Antibody Fv variants against a bacterial polymerase beta nucleotidyltransferase domain-containing protein

The binder covers a largely helical surface of its target, a bacterial polymerase beta nucleotidyltransferase domain-containing protein. The site takes in a helix that mixes hydrophobic and positively charged side chains, the loop that follows it, and part of another helix near the N-terminus. All structures and outcomes described here are computed predictions, plausible but unverified by experiment.

Target sequence: MTCKLSINEKNMIKKRIKDILSSEEEVQKIVVFGSFLESDMPNDIDIAVFQNSSNDYLPLSMKYRRLLRGLLPTIPYDIVPIHFYAKGSFLEHIKTGDIIFER

Starting antibody Fv: VH: QVQLVQSGAEVKKPGASVKVSCKGSGYTFTLFMMHWVRQAPGQRLEWIGEIFPGISATKYNQKFKGRVTLTVDISASTAYMELSSLRSEDTAVYYCARDELIGNQAVFAVIWGQGTLVTVSS VL: DVVMTQSPLSLPVTPGEPASISCRSSQSFSDGVFVELINWYLQKPGQSPQLLIYGVSNRFSGVPDRFSGSGSGTDFTLKISRVEAEDVGVYYCMQWNESPATFGQGTKVEIK

Predicted structure:
Amino acid sequence: MTCKLSINEKNMIKKRIKDILSSEEEVQKIVVFGSFLESDMPNDIDIAVFQNSSNDYLPLSMKYRRLLRGLLPTIPYDIVPIHFYAKGSFLEHIKTGDIIFER
Amino acid sequence: QVQLVQSGAEVKKPGASVKVSCKGSGYTFTLFMMHWVRQAPGQRLEWIGEIFPGISATKYNQKFKGRVTLTVDISASTAYMELSSLRSEDTAVYYCARDELIGNQAVFAVIWGQGTLVTVSS
Amino acid sequence: DVVMTQSPLSLPVTPGEPASISCRSSQSFSDGVFVELINWYLQKPGQSPQLLIYGVSNRFSGVPDRFSGSGSGTDFTLKISRVEAEDVGVYYCMQWNESPATFGQGTKVEIK
Repeated sequence: MTCKLSINEKNMIKKRIKDILSSEEEVQKIVVFGSFLESDMPNDIDIAVFQNSSNDYLPLSMKYRRLLRGLLPTIPYDIVPIHFYAKGSFLEHIKTGDIIFER
Repeated sequence: QVQLVQSGAEVKKPGASVKVSCKGSGYTFTLFMMHWVRQAPGQRLEWIGEIFPGISATKYNQKFKGRVTLTVDISASTAYMELSSLRSEDTAVYYCARDELIGNQAVFAVIWGQGTLVTVSS
Repeated sequence: DVVMTQSPLSLPVTPGEPASISCRSSQSFSDGVFVELINWYLQKPGQSPQLLIYGVSNRFSGVPDRFSGSGSGTDFTLKISRVEAEDVGVYYCMQWNESPATFGQGTKVEIK
């Protein structure tokens, strides 16, 4: 499900994501990417969370999803925890994203 | 089916500690938040704290911080709540409860254990 | 802490009649991009709480359609369109937008 988002609404969403997730000690950088940046009717919110813990991907993804509870029930979000030293071509998509938090 | 089974009733003296267990079955234990909630006789439900088993991340109601410790044993799919320095007002039924994921949303405390009565009396 | 206040605290009903329970929070959900995270639970005599409604108005799986939730801001309502004998027990609203999660006082529904 998609809805039209104004620039002000997008900025408010990014600020809330930053405020909530940056309070977690392991979180180092947060990037919003994908259609959220390019469309006023995005299909979802893609959130990359660079973190330095030794925790597994799925537990971290579920933790961050739980922390963002109640955010925009009309737009799904996809949270991708990324280990600080991660490598791979998927990082190229994230490099063009909007860095909303960095320590 | 998802099930939470708690340890049996306890009778304690003031100043003692109690450790209540909650064994989960029928699901991947590490992926769901576990809460502890208590209910004193005739009183409302009161949230004590939560633990995310896969990363052992905890958060406590400030009212209980310093007296409560939440832990897990992943290999046994069991969560524990330990409450120390017991007082008579800690007499209550203690519940574990697990979140659920419905669609894209977490839902607070959907699956509940049967409850464990802890009685603190002199 | 967010205080959840229920009304009435005791609700005797005749089977087949409607029932309505009010729940008021001491603060509203903030900026309009987050939703209210209000749940309703029923605790039947001698049982653990069971979820009825989540996110203000969503019926949990298996809950009969005679139960409905509504509300916004600080005012939330649980309605039972036709009370049945098995509906007796204590109903709690709760919020988990803010930590700590907090519950209302409970509303005891009983057959008169």

The prefixes H: and L: mark the binder's heavy and light chains, and target residues have no prefix. Numbering is sequential along each chain and follows no antibody scheme.

In the starting design, the heavy chain lies along the helix that carries Pro59, Met62 and Lys63, with H:Glu50 and H:Asp99 both forming salt bridges to Arg66. CDR-L1 makes backbone hydrogen bonds with Gly70 and Leu72 in the loop, and its L:Asp31 pairs with Arg16 on the other helix.

The first variant has tyrosine in place of L:Trp96, a CDR-L3 residue that rests against Arg66 and Arg69 and makes a backbone hydrogen bond to Arg69. Against the target, this substitution is predicted to make for a far worse binder. The variant has no reliable bound position, so its contacts cannot be read. Tyrosine apparently fails to stand in for tryptophan despite being aromatic, and the starting design remains the running best.

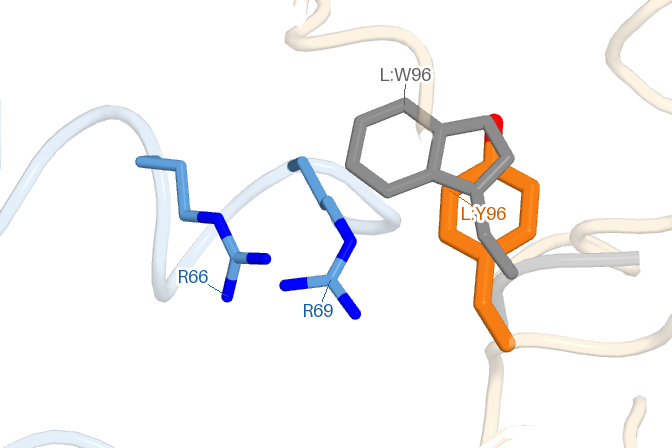
Tyrosine in place of L:Trp96, with the old side chain in gray, the new one in orange, and target residues Arg66 and Arg69 in blue. Here and below, any dashes link polar atoms that lie close in one sampled model; the discussion ignores those that don't recur across predictions.

The next variant combines lysine in place of H:Ala106 with leucine in place of L:Val35. The alanine, in CDR-H3, only grazes Arg66, while the valine, in CDR-L1, touches Gly70 and Pro73 and shares a backbone hydrogen bond with Gly70. The predicted consequence is greatly weakened binding, and neither substitution is kept. No dependable complex emerges. Lysine may be repelled by Arg66, or leucine may disturb the backbone pairing, but the two effects cannot be separated.

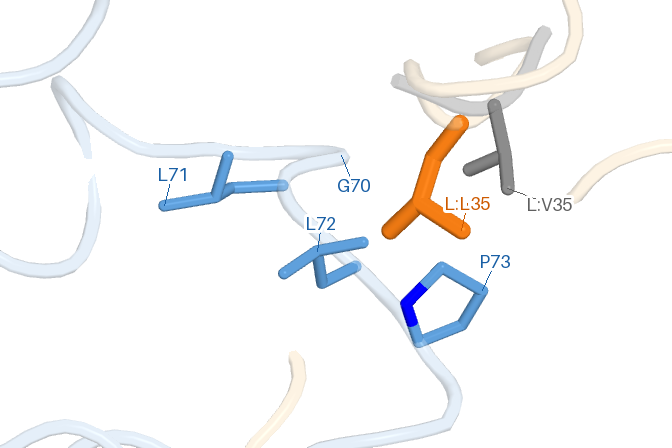
Leucine in place of L:Val35, overlaid on the earlier design's pose beside target residues Gly70, Leu71, Leu72 and Pro73.

Another pair puts phenylalanine in place of H:Met33 and tryptophan in place of H:Asn104. The methionine, in CDR-H1, lies against Arg66, and the asparagine, in CDR-H3, hydrogen-bonds to Arg65. As modelled, this variant binds the target better. H:Phe33 contacts both Lys63 and Arg66, whereas H:Trp104 gives up the hydrogen bond and finds no stable partner. The phenyl ring may help by covering the aliphatic stems of two basic side chains, though neither substitution can be credited alone. Both enter the running best.

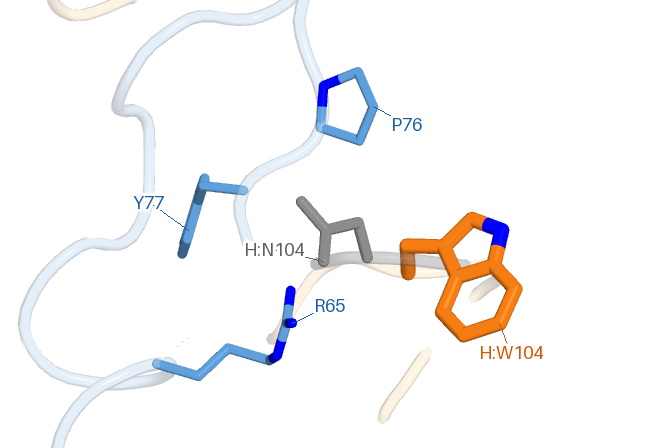
Tryptophan in place of H:Asn104, with target residues Arg65, Pro76 and Tyr77.

On this background, aspartate goes in place of H:His35, a CDR-H1 residue that hydrogen-bonds to Arg66. What this variant does to predicted binding, relative to the running best, is essentially nothing. The hydrogen bond becomes a salt bridge, but Arg66 already has two acidic partners, and a third may gain no more than it costs to remove from water. Histidine stays.

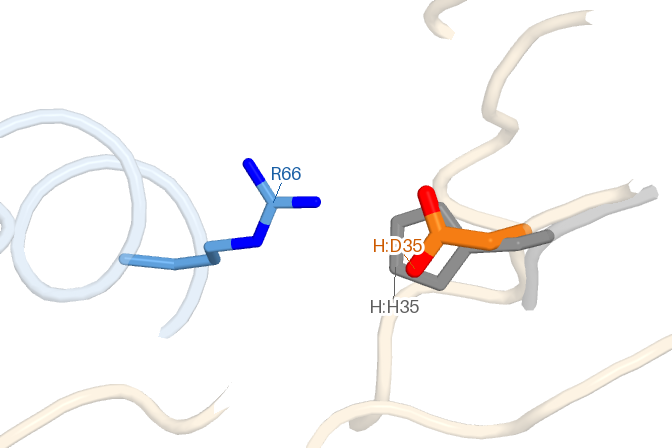
Aspartate in place of H:His35, with target residue Arg66.

Tyrosine in place of L:Phe34 alters a CDR-L1 ring that sits among Arg16, Ile20, Arg69, Gly70 and Leu71. The change seems to do little or nothing to computed binding. Tyrosine loses Ile20 and trades packing against Arg69 for a hydrogen bond to its backbone, while L:Asp31 picks up Met12 and L:Val33 picks up Glu9. The gains and losses plausibly cancel, and phenylalanine is retained.

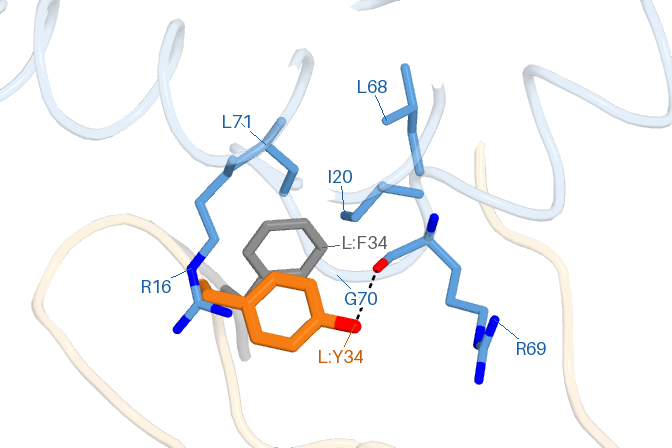
Tyrosine in place of L:Phe34, with target residues Arg16, Ile20, Leu68, Arg69, Gly70 and Leu71.

The following variant carries arginine in place of H:Phe52 and phenylalanine in place of L:Leu37. In the running best, H:Phe52 of CDR-H2 covers Pro59 and Lys63, and L:Leu37 of CDR-L1 meets Arg69 and Gly70. Against the target, the pair makes for a much worse predicted binder, with no trustworthy placement. Arginine brings positive charge toward an already basic helix, and the ring at L:37 could crowd the target loop. Either or both may be responsible, and neither is carried forward.

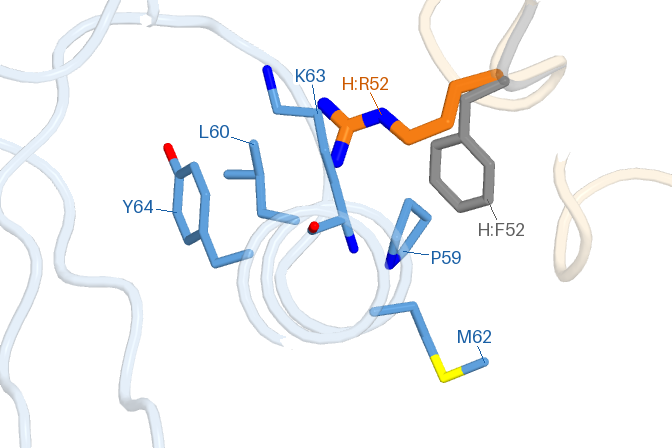
Arginine in place of H:Phe52, overlaid on the earlier design's pose beside target residues Pro59, Leu60, Met62, Lys63 and Tyr64.

Aspartate in place of H:Phe33 exchanges the ring that lies against Lys63 and Arg66 for a short acid. The expected consequence is weakened binding. The aspartate still touches Arg66 but forms no salt bridge with it, the Lys63 contact disappears, and H:Glu50 loses its own bridge to Arg66. An acid here probably sacrifices packing while unsettling an existing charge pair, so phenylalanine stays.

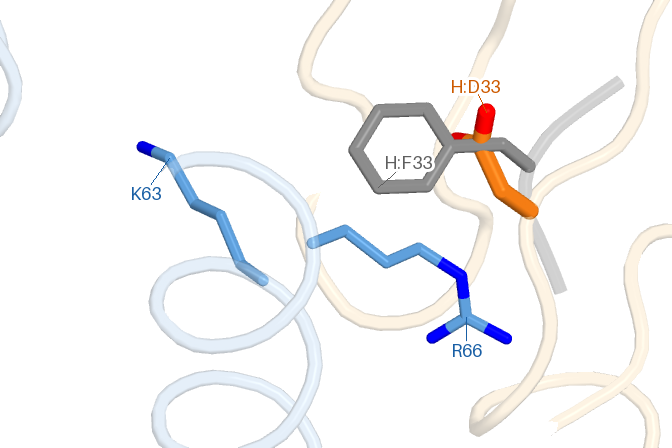
Aspartate in place of H:Phe33, with target residues Lys63 and Arg66.

In CDR-L1, alanine goes in place of L:Val33, which contacts Met12, Ile13 and Arg16 and pairs its backbone with that of Leu72. This variant is predicted to bind the target about equally well. Alanine loses Ile13 but keeps the rest, and L:Val35 shifts from Pro73 to Leu72. The backbone hydrogen bond may matter more here than the size of the side chain. The running best keeps valine.

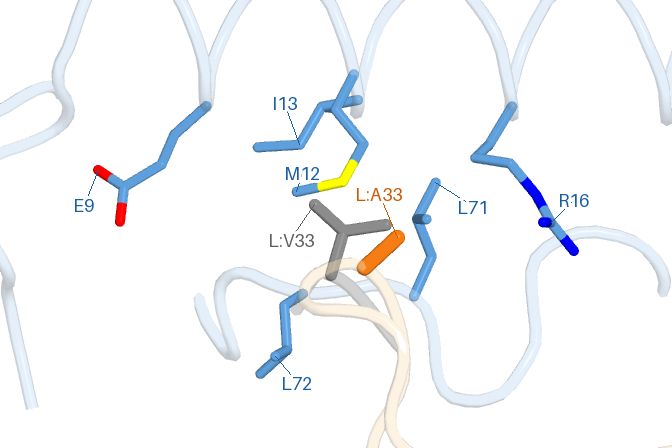
Alanine in place of L:Val33, with target residues Glu9, Met12, Ile13, Arg16, Leu71 and Leu72.

In CDR-H1, alanine goes in place of H:Leu31, which lies over Leu58, Pro59 and Met62. What this does to modelled binding, relative to the running best, is reduce it. Alanine reaches only Met62, which suggests that this hydrophobic patch needs a longer side chain to cover it. Leucine is retained.

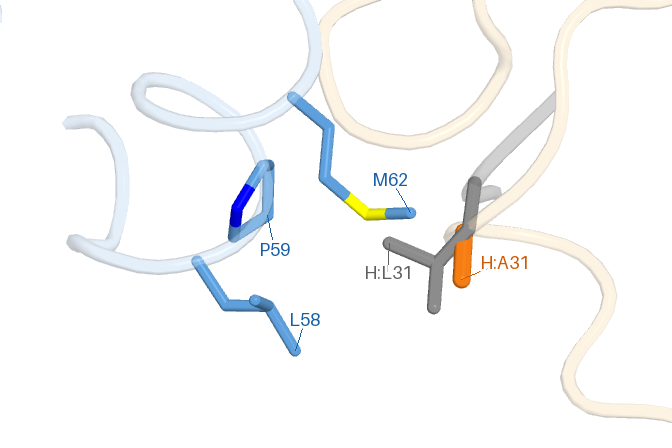
Alanine in place of H:Leu31, with target residues Leu58, Pro59 and Met62.

Leucine in place of H:Ile55 moves the branch point of a CDR-H2 side chain that touches Asn55 and Lys63 in the running best. The change seems to leave predicted binding where it is. Leucine keeps both contacts and adds Pro59 and Leu60, but the two isomers may bury much the same surface. The substitution is not adopted.

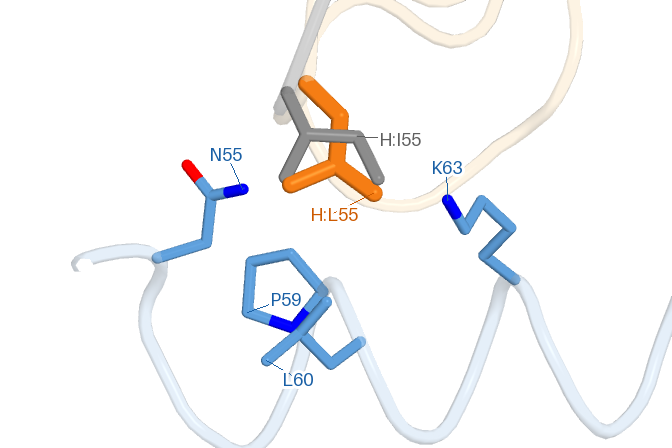
Leucine in place of H:Ile55, with target residues Asn55, Pro59, Leu60 and Lys63.

Tyrosine in place of H:Phe52 adds a hydroxyl to the ring over Pro59 and Lys63. Against the target, this is computed to make for an essentially unchanged binder. Tyrosine holds both contacts and also meets Met62, with no new hydrogen bond to the target. The ring common to both residues likely does the work, and phenylalanine remains.

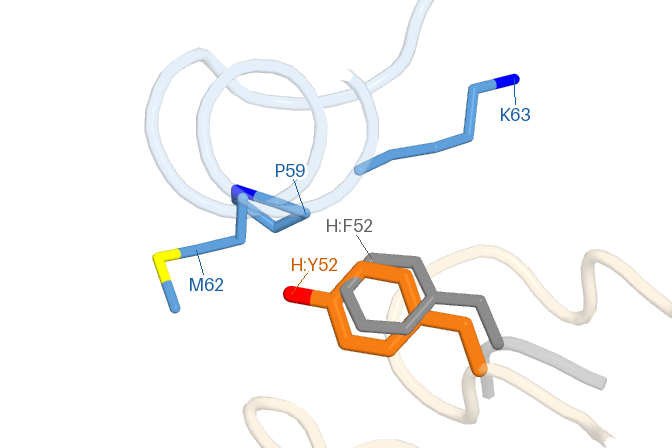
Tyrosine in place of H:Phe52, with target residues Pro59, Met62 and Lys63.

Aspartate in place of H:Glu50 shortens the CDR-H2 acid that forms a salt bridge with Arg66. The modelled consequence is weakened binding. The bridge persists, so the contacts alone do not explain the result, although a shorter side chain might meet the arginine at a poorer distance or angle. Glutamate stays.

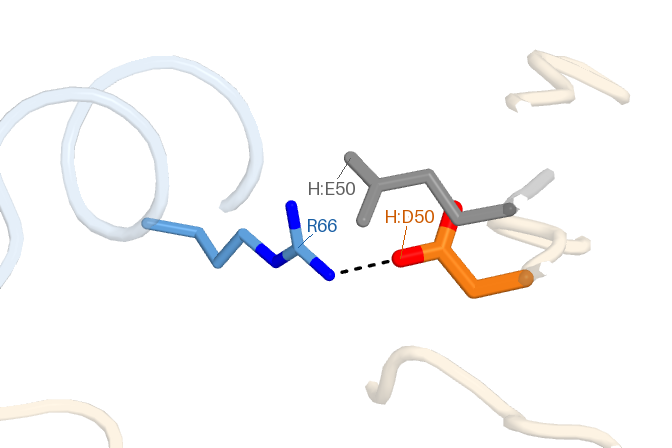
Aspartate in place of H:Glu50, with target residue Arg66.

Also in CDR-H2, histidine goes in place of H:Gly54, which has no lasting contact with the target. This variant is expected to bind the target worse. Histidine reaches Asn55, Asp56 and Pro59, so the decline comes despite added contacts. Glycine may allow a backbone turn that other residues strain, and it is retained.

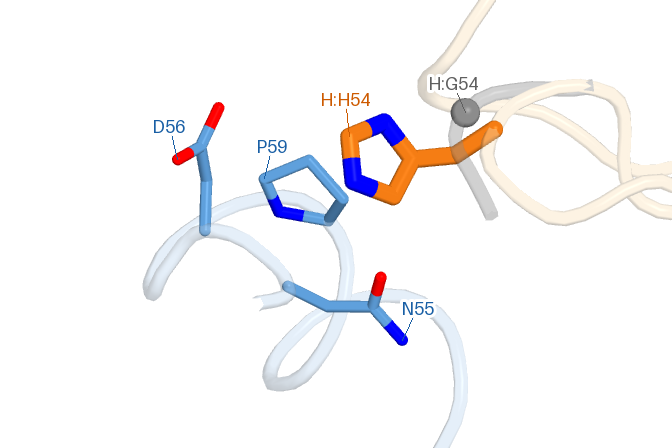
Histidine in place of H:Gly54, with target residues Asn55, Asp56 and Pro59.

Aspartate in place of L:Trp96 revisits the CDR-L3 residue that leans on Arg66 and Arg69 and has a backbone hydrogen bond to the latter. What this variant does to predicted binding, relative to the running best, is improve it. Aspartate loses Arg66 but keeps the packing and hydrogen bond with Arg69 and adds a salt bridge to it. Elsewhere, H:Trp104 now touches Met1, and H:Gln105 hydrogen-bonds to the backbone of Gly70. Charge pairing probably more than repays the loss of the large ring, a compensation that neutral tyrosine cannot offer. L:Asp96 joins the running best.

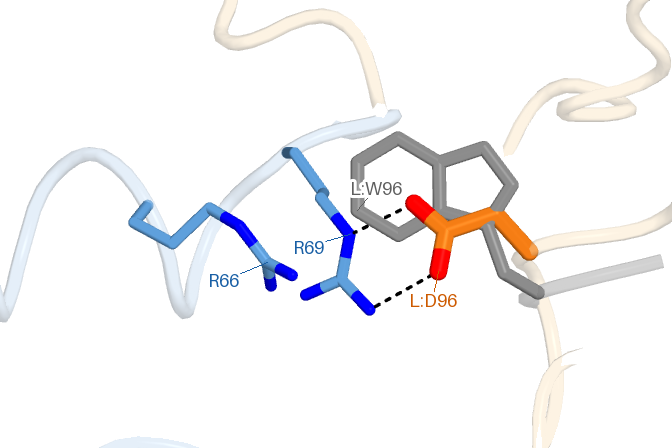
Aspartate in place of L:Trp96, with target residues Arg66 and Arg69.

Phenylalanine in place of H:Ala106 enlarges a CDR-H3 residue that now rests against Arg66. The change seems to help predicted binding. The ring spans Met62, Arg65 and Arg66, and H:Gln105 gains Tyr77, while H:Leu101 lets go of Met62 and Arg65 and H:Trp104 leaves Met1. Phenylalanine appears to take over this stretch of helix from the leucine, its flat face suiting both methionine and arginine. The substitution is kept.

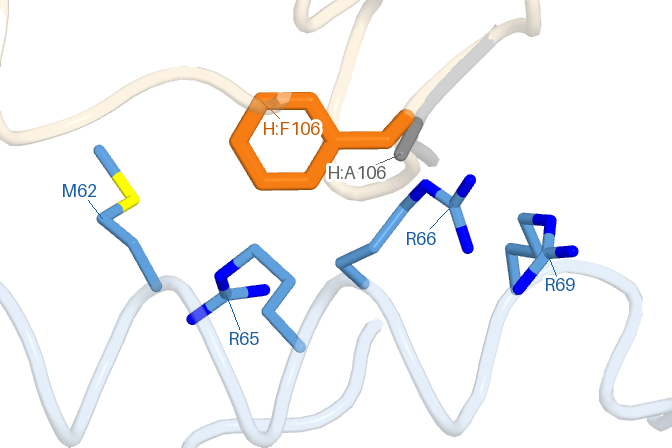
Phenylalanine in place of H:Ala106, with target residues Met62, Arg65, Arg66 and Arg69.

The best design overall therefore differs from the start by H:Phe33, H:Trp104, H:Phe106 and L:Asp96. It is predicted to bind far better than the starting design, and its interface is modelled with confidence. In this complex, H:Trp104 lies along Thr74, Ile75, Pro76 and Tyr77 and makes a backbone hydrogen bond to Arg65.

Final sequence: VH: QVQLVQSGAEVKKPGASVKVSCKGSGYTFTLFFMHWVRQAPGQRLEWIGEIFPGISATKYNQKFKGRVTLTVDISASTAYMELSSLRSEDTAVYYCARDELIGWQFVFAVIWGQGTLVTVSS VL: DVVMTQSPLSLPVTPGEPASISCRSSQSFSDGVFVELINWYLQKPGQSPQLLIYGVSNRFSGVPDRFSGSGSGTDFTLKISRVEAEDVGVYYCMQDNESPATFGQGTKVEIK

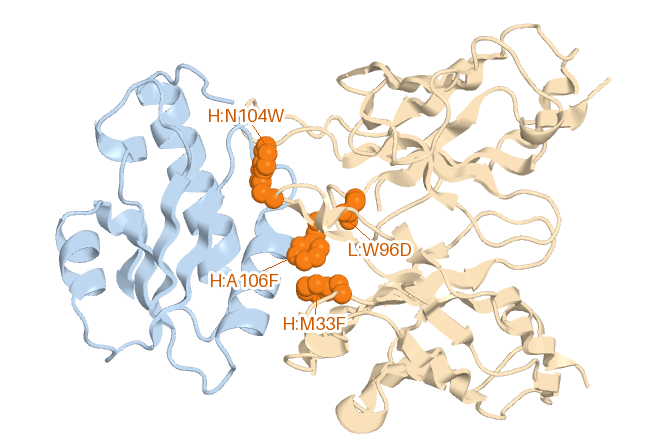
The whole final complex, with the target in pale blue, the binder in pale orange, and side chains that differ from the start as orange spheres.

For this target, the predictions favor well-placed acids facing the arginines: H:Glu50 and H:Asp99 at Arg66, L:Asp96 at Arg69, and L:Asp31 at Arg16, though the roles of H:Asp99 and L:Asp31 rest on contacts alone. Around these charge pairs they favor broad nonpolar cover of the basic helix, with phenylalanine at H:33 and H:106, phenylalanine or tyrosine at H:52, leucine at H:31, and isoleucine or leucine at H:55. CDR-L1 holds the target loop through backbone hydrogen bonds from L:33 and L:35, and accepts valine or alanine at L:33 and phenylalanine or tyrosine at L:34.

Negative charge is not favored everywhere, since aspartate adds nothing at H:35 and lowers predicted binding at H:33. The predictions also argue against shortening H:Glu50 or H:Leu31, against histidine in place of H:Gly54, and against tyrosine at L:96. Positive charge at H:52 or H:106 and larger side chains at L:35 or L:37 deserve caution too, although the evidence against them comes only from paired substitutions.